Client: The target is bacterial glutaredoxin 2: MGSTFLILYSKPGCHLCEGLQEKLTQVNQPKFILEIRDITTREDWFAVYQYEIPVLCQKLQDREKPLPRLSPRASVKQLEQMLQKYLI

The starting nanobody is: QVQLQESGGGLVQAGGSLRLSCAASGFTVSRRPMGWYRQAPGKEREFVAAISRVGIPSYADSVKGRFTISRDNAKNTVYLQMNSLKPEDTAVYYCAAYAISGGFLDTYWGQGTQVTVSS

Here is the predicted structure of the unmutated complex.
């Protein structure tokens, strides 16, 4: 069985990113491995994402699938429901 | 089908200028992150410039103050104005588009255009 890999594009000081990351740590199902990408460490990530963060993607081999954005006020349960619906 | 076609490369003396164009087809350049990368012989492809979905440019440190990225939505084209060119700017320049295709975020590349800066 394969593992589920998520990428969170983020940067230091991004309060919305910190909030989403904290909710992701509270997700019980589905199970996943989370990679945090600090966009300030790569110029191309910064150029693409600096006005979009937080951005959550599923990583599938050599491709990335952006997942729907949720309200910053969304609950952990709503985050779990989104993941269960959109992860492949 | 998304296609990117670069043009405007050539041979130029140090201190000179060139303007690269990237004409897009199969999608629109408006409200989309677009970028320029370059690759010198024997080196890895490196970031040069990008323009965000909202029109804000970003540049590699090595080109700041000399290069300007811009977008012309009417012509569906992205430009790279390169001033004060140096021999170390010699490379093949590639246009890049960041687009969602089939639910995946992909990078689309042009064929490249050669820029050669002589001293």
């Amino acid at each position: 069985m394969g593992s589920t890999f998520l990428i969170l594009y983020s940067k230091p000081g991004c309060h919305l990113c910190e909030g989403l990351q904290e909710k992701l740590t509270q997700v019980n199902q589905p199970k996943f491995i989370l990679e945090i990408r600090d966009i300030t460490t790569r110029e191309d990530w910064f150029a693409v994402y600096q006005y979009e963060i937080p951005v959550l993607c599923q990583k599938l081999q050599d491709r990335e699938k952006p997942l729907p954005r949720l309200s910053p006020r969304a609950s952990v349960k709503q985050l779990e429901q989104m993941l269960q619906k959109y992860l492949i | 089908q998304v296609q990117l076609q670069e043009s405007g490369g050539g041979l130029v003396q140090a201190g000179g200028s060139l303007r690269l164009s990237c004409a897009a087809s199969g999608f629109t350049v408006s409200r989309r992150p677009m970028g320029w990368y370059r690759q010198a012989p024997g080196k890895e492809r490196e970031f040069v410039a990008a323009i965000s979905r909202v029109g804000i440019p970003s540049y590699a440190d090595s080109v700041k103050g000399r290069f300007t990225i811009s977008r012309d939505n009417a012509k569906n084209t992205v430009y790279l104005q390169m001033n004060s060119l140096k021999p170390e700017d010699t490379a093949v320049y590639y246009c890049a588009a960041y687009a969602i295709s089939g639910g995946f975020l992909d990078t689309y590349w042009g064929q490249g255009t050669q820029v050669t800066v002589s001293s």

Consultant: Every structure and binding change here is a computed prediction, not a measurement.

Client: The first trial is Ser52Arg in the binder's CDR2, numbering each chain sequentially. Is it a gain, a loss or neutral for binding?

Consultant: A predicted loss. Neither the start nor this variant is placed reliably on the target, so contacts cannot explain it. The start remains the incumbent.

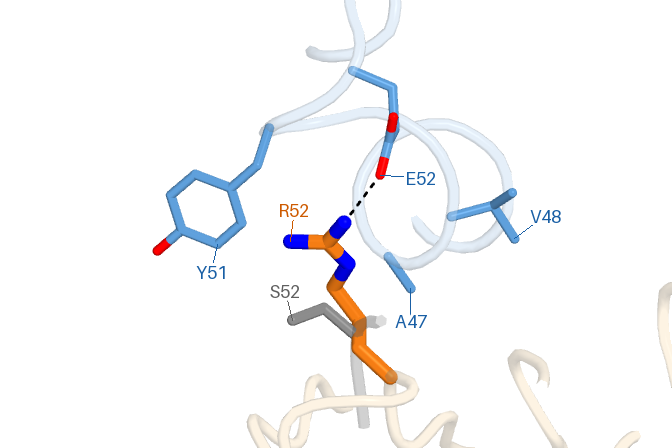
Ser52Arg, with the old side chain gray, the new one orange, and target Ala47, Val48, Tyr51 and Glu52 blue. Here and below, any dashes link polar atoms that lie close in one sampled model; the text follows the consensus of the predictions, so the two can differ.

Client: Would Leu105Ala, in CDR3, bind less well than the incumbent?

Consultant: No, it is predicted to bind about as well. Ala105 rests on target Pro66 and forms a backbone-to-backbone hydrogen bond with target Glu64. The leucine version offers no dependable pose for comparison, and the edit is not kept.

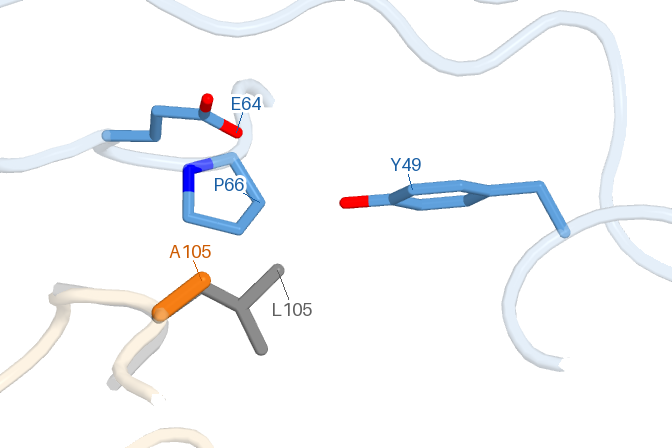
Leu105Ala, with target Tyr49, Glu64 and Pro66.

Client: Consider Leu105Arg + Asp106Glu. Does it raise, lower or preserve binding?

Consultant: It raises predicted binding, and this becomes the incumbent. Arg105 has the backbone bond to target Glu64, a salt bridge to that same residue and a hydrogen bond to target Tyr49. Glu106 forms a salt bridge with target Arg63. Complementary charges plausibly anchor CDR3 along this target strand, though neither edit can be credited alone.

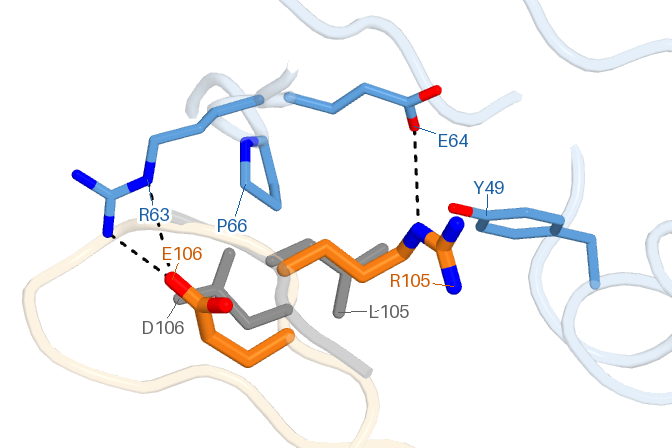
Leu105Arg + Asp106Glu, with target Tyr49, Arg63, Glu64 and Pro66.

Client: Does the Ser52Leu variant lose affinity?

Consultant: Yes, predicted affinity is lost, so serine stays. In the incumbent, Ser52 sits against Tyr51 in a target loop; with leucine, the binder's placement becomes uncertain. Since arginine also fares worse here, the spot may only have room for a small side chain.

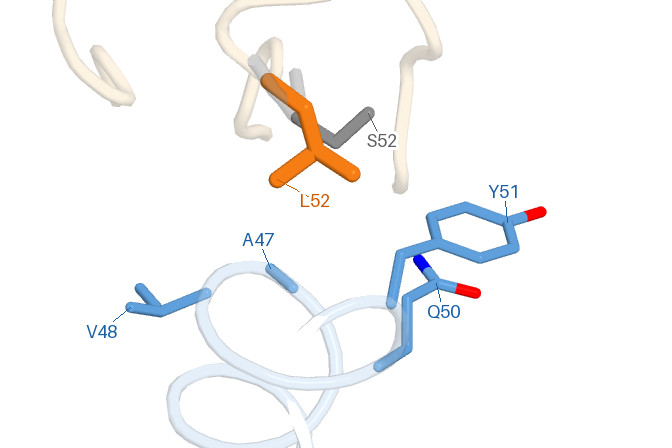
Ser52Leu, with target Ala47, Val48, Gln50 and Tyr51.

Client: Does Val54Pro + Arg105Leu push affinity up or down?

Consultant: Down, by prediction, and the incumbent stands. Binder Val54 normally lies against target Tyr51, while Arg105 engages target Tyr49 and Glu64. The variant has no trustworthy pose. Proline may distort CDR2, and leucine cannot form a salt bridge, so either could be responsible.

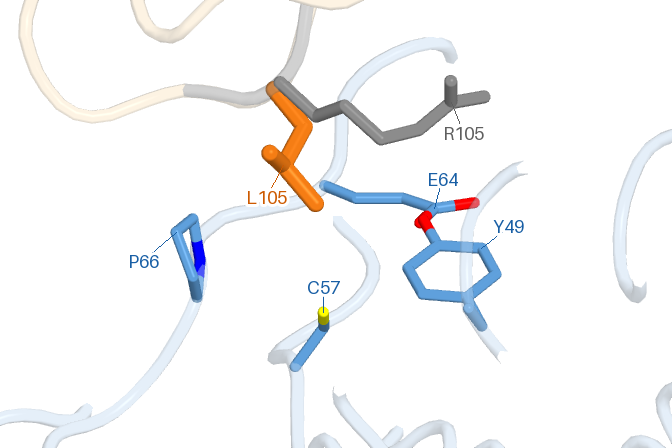
Arg105Leu, with target Tyr49, Cys57, Glu64 and Pro66.

Client: Compare Ser52Leu + Phe104Tyr with the incumbent: which binds more tightly?

Consultant: The incumbent, by a wide predicted margin. Its Ser52 meets target Tyr51, and its Phe104, in CDR3, nestles against target Leu60, Arg63 and Lys65. The variant cannot be placed with confidence. The drop exceeds that of Ser52Leu alone, suggesting that tyrosine's hydroxyl is unwelcome there.

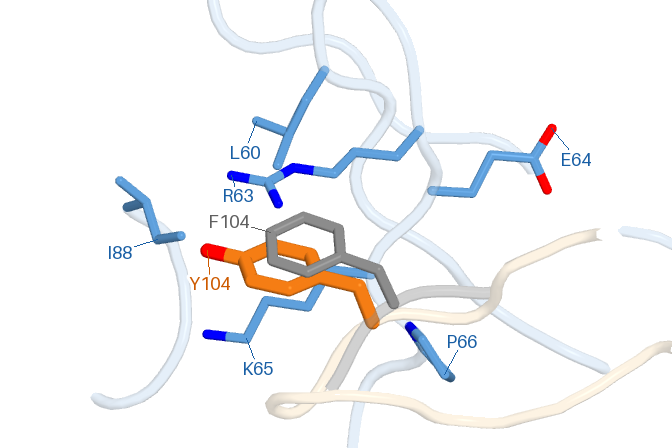
Phe104Tyr, with target Leu60, Arg63, Lys65 and their neighbours.

Client: How would you label Tyr98Ile, in CDR3: gain, loss or neutral?

Consultant: A computed loss, so tyrosine stays. Both side chains contact Val48 on a target helix, but with isoleucine, binder Ser52 and Arg53 lose their respective contacts with target Tyr51 and Glu52. The larger ring may hold the binder at an angle that lets CDR2 reach that loop.

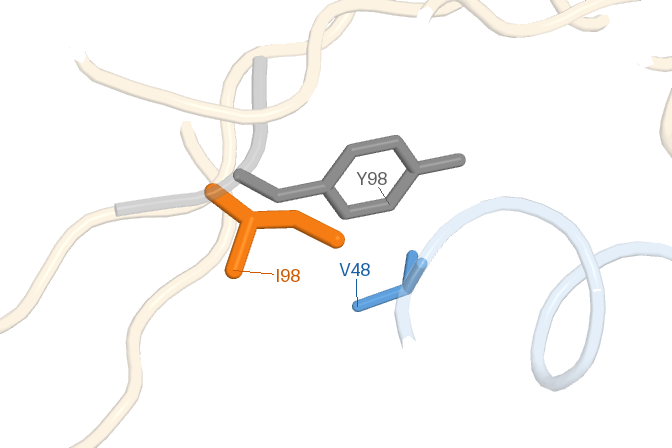
Tyr98Ile, with target Val48.

Client: Would Ser58Leu + Ala99Leu bind less well than the incumbent?

Consultant: No, it is predicted to bind far better, and both edits carry forward. In CDR2, Ser58 only grazes target Phe46, Ala47 and Gln50, whereas Leu58 settles onto Glu43 and Phe46 of the target helix. A potentially repulsive approach between binder Asp61 and target Glu43 also disappears. Position 99, in CDR3, has no lasting target contact either way. Covering the helix with a hydrophobic side chain seems the likelier cause, but this trial does not separate the edits.

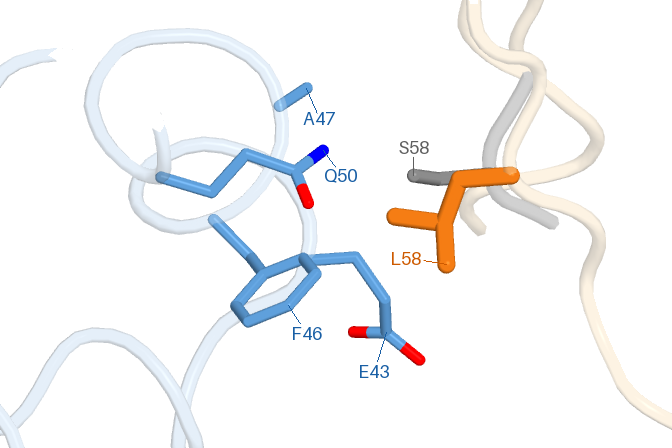
Ser58Leu, with target Glu43, Phe46, Ala47 and Gln50.

Client: Take Ile100Ser + Phe104Thr, both in CDR3. Is binding raised, lowered or preserved?

Consultant: Sharply lowered in the prediction, so neither is kept. Ile100 only brushes target Pro66, but Phe104 spans target Leu60, Arg63 and Lys65. With both replaced, no convincing pose emerges. Small polar residues probably cannot replace hydrophobic contact with the leucine and the long carbon stems of arginine and lysine.

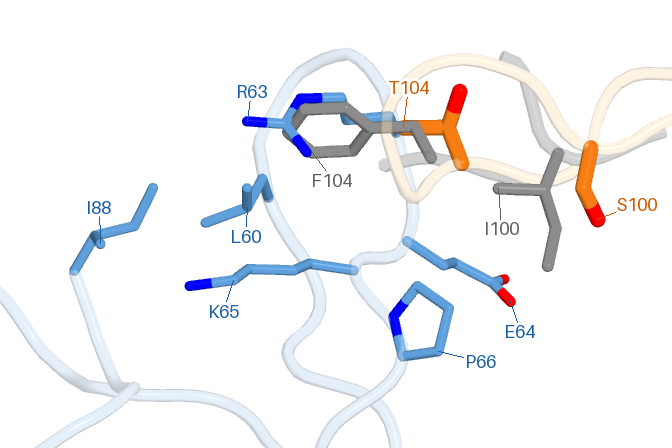
Ile100Ser + Phe104Thr, with target Leu60, Arg63, Lys65, Pro66 and their neighbours.

Client: Does Val54Ile + Arg105Pro cost affinity?

Consultant: Yes, a great deal of modelled affinity, and the incumbent stays. Its Val54 touches target Tyr51, and its Arg105 now shows just the backbone bond to target Glu64. The variant's placement is unreliable. Proline lacks a backbone NH and restricts the chain, so it could disrupt that pairing, although Val54Ile may contribute.

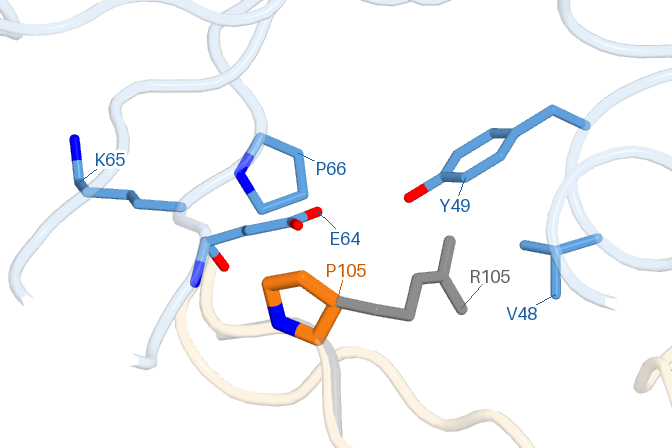
Arg105Pro, laid onto the earlier design's pose, with target Val48, Tyr49, Glu64, Lys65 and Pro66.

Client: In your opinion, does Ser101Val, in CDR3, move affinity up or down?

Consultant: Up, according to the prediction, making it the incumbent. Serine and valine both only skim target Arg63, so the contacts do not explain the gain. Branched valine might steady the loop.

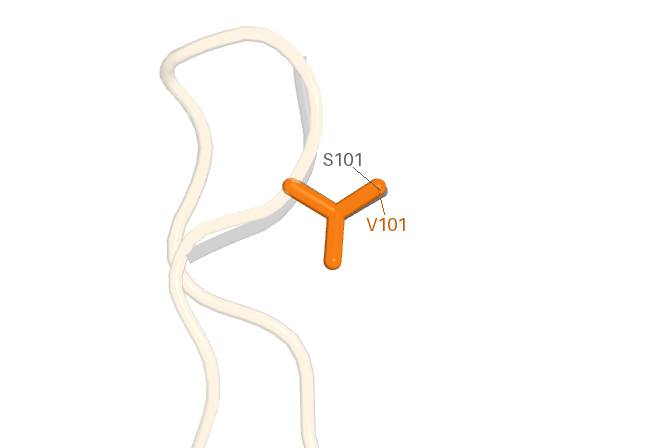
Ser101Val, with no target residue close enough to be drawn.

Client: Which binds more tightly, Gly103Trp + Phe104Tyr or the incumbent?

Consultant: The incumbent is expected to, by far. Gly103 lightly touches target Glu64, Lys65 and Pro66, while tryptophan leans on Lys65. Tyr104 keeps phenylalanine's partners, and binder Arg105 gains packing and a hydrogen bond with target Tyr49. These contacts do not account for the loss. The loop may need glycine's flexibility, or the hydroxyl may again be costly.

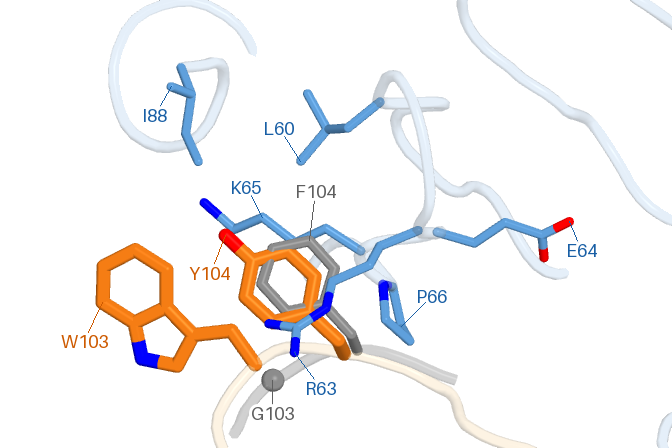
Gly103Trp + Phe104Tyr, with target Leu60, Arg63, Glu64, Lys65, Pro66 and Ile88.

Client: Is Leu58Ser + Val101Ser a gain, a loss or neutral?

Consultant: A large predicted loss, so both are rejected. Leu58's packing against target Phe46 gives way to a faint serine contact with Ala47. Position 101 still skims target Arg63, and binder Arg53 gains contact with target Glu52. Leu99 is still present and Val101 alone brings a more modest change, which supports a real contribution from Leu58.

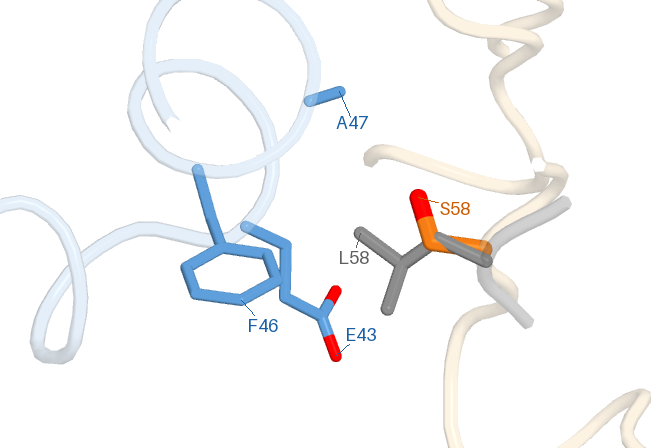
Leu58Ser, with target Glu43, Phe46 and Ala47.

Client: Would Ile56Leu + Ile100Asp bind less well than the incumbent?

Consultant: Yes, far less well by prediction, and it is set aside. At 56, in CDR2, either residue lies against target Tyr51. Ile100 now rests on target Pro66, which aspartate hardly reaches. Trading that hydrophobic contact for a charge is a plausible cause, though the changed shape at 56 could also matter.

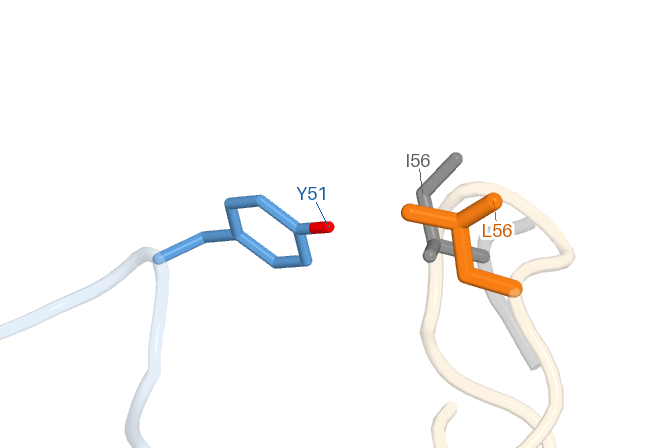
Ile56Leu, with target Tyr51.

Client: Consider Tyr98Phe + Arg105Met. Does it raise, lower or preserve binding?

Consultant: It greatly lowers computed binding, leaving the incumbent in place. Phe98 still meets target Val48. Met105 keeps the backbone bond to target Glu64 and adds contact with Tyr49, while binder Leu58 gains target Ala47. The contacts leave the drop unexplained; the missing hydroxyl or positive charge may matter.

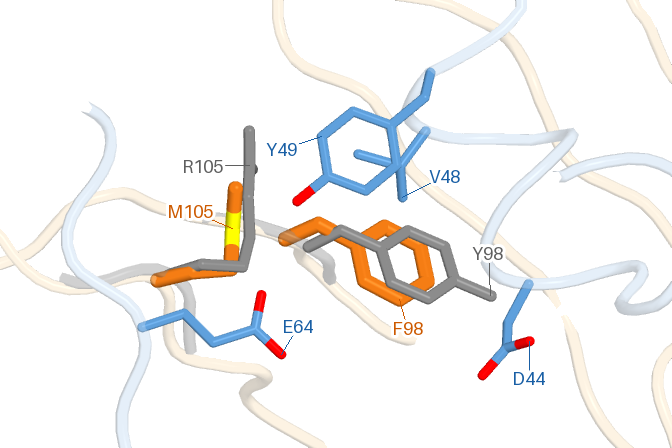
Tyr98Phe + Arg105Met, with target Asp44, Val48, Tyr49 and Glu64.

Client: Does Arg32Asn + Pro33Val + Leu58Met lose affinity?

Consultant: No, it gains predicted affinity and becomes the incumbent. In CDR1, position 32 has no consistent target contact before or after, while Val33 keeps proline's contact with target Val48 and adds Ala47. Met58 reaches target Glu43, Phe46 and Ala47, where leucine rests only on Phe46. Binder Val54 loses target Tyr51. Broader coverage of the helix may outweigh that, but the credit belongs to the combination.

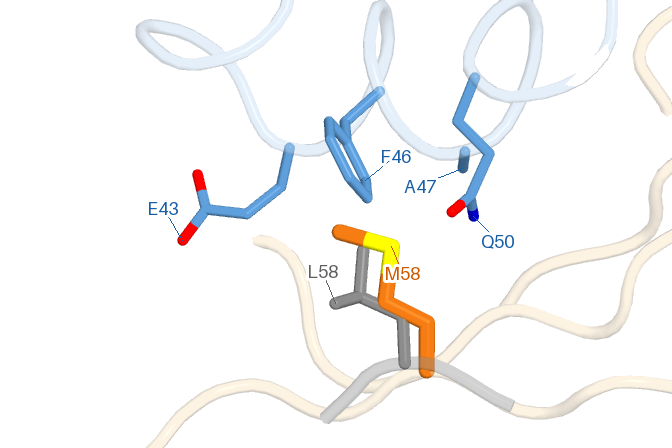
Leu58Met, with target Glu43, Phe46, Ala47 and Gln50.

Client: Which design is best overall?

Consultant: That one, with a confidently modelled interface and far better predicted binding than the start. It carries Arg32Asn + Pro33Val + Ser58Met + Ala99Leu + Ser101Val + Leu105Arg + Asp106Glu.

Its sequence is: QVQLQESGGGLVQAGGSLRLSCAASGFTVSRNVMGWYRQAPGKEREFVAAISRVGIPMYADSVKGRFTISRDNAKNTVYLQMNSLKPEDTAVYYCAAYLIVGGFRETYWGQGTQVTVSS

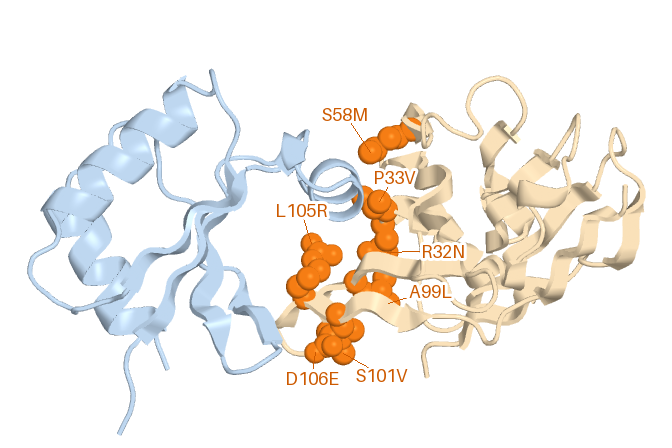
The whole final complex, with the target pale blue, the binder pale orange and side chains that differ from the start as orange spheres.

Client: What does this target want from a binder?

Consultant: The predictions favor covering the target helix at Glu43, Phe46, Ala47 and Val48 with hydrophobic or aromatic binder residues: methionine or leucine at 58, Val33, Tyr98 and framework Phe47. At the adjoining target loop, they favor a small Ser52 and a hydrophobic Ile56 against Tyr51, with binder Arg53 forming a salt bridge to target Glu52.

Along the target strands, they favor binder Phe104 against Leu60, Arg63 and Lys65, binder Arg105 pairing its backbone with Glu64, and an acidic Glu106 opposite Arg63. Valine is preferred to serine at 101, despite little contact.

They argue against bulk at 52 and isoleucine at 98. With less certainty, because these edits come in combinations, they also disfavor serine at 58, proline at 54 or 105, methionine at 105, small polar residues at 100, tryptophan at 103, and tyrosine or threonine at 104.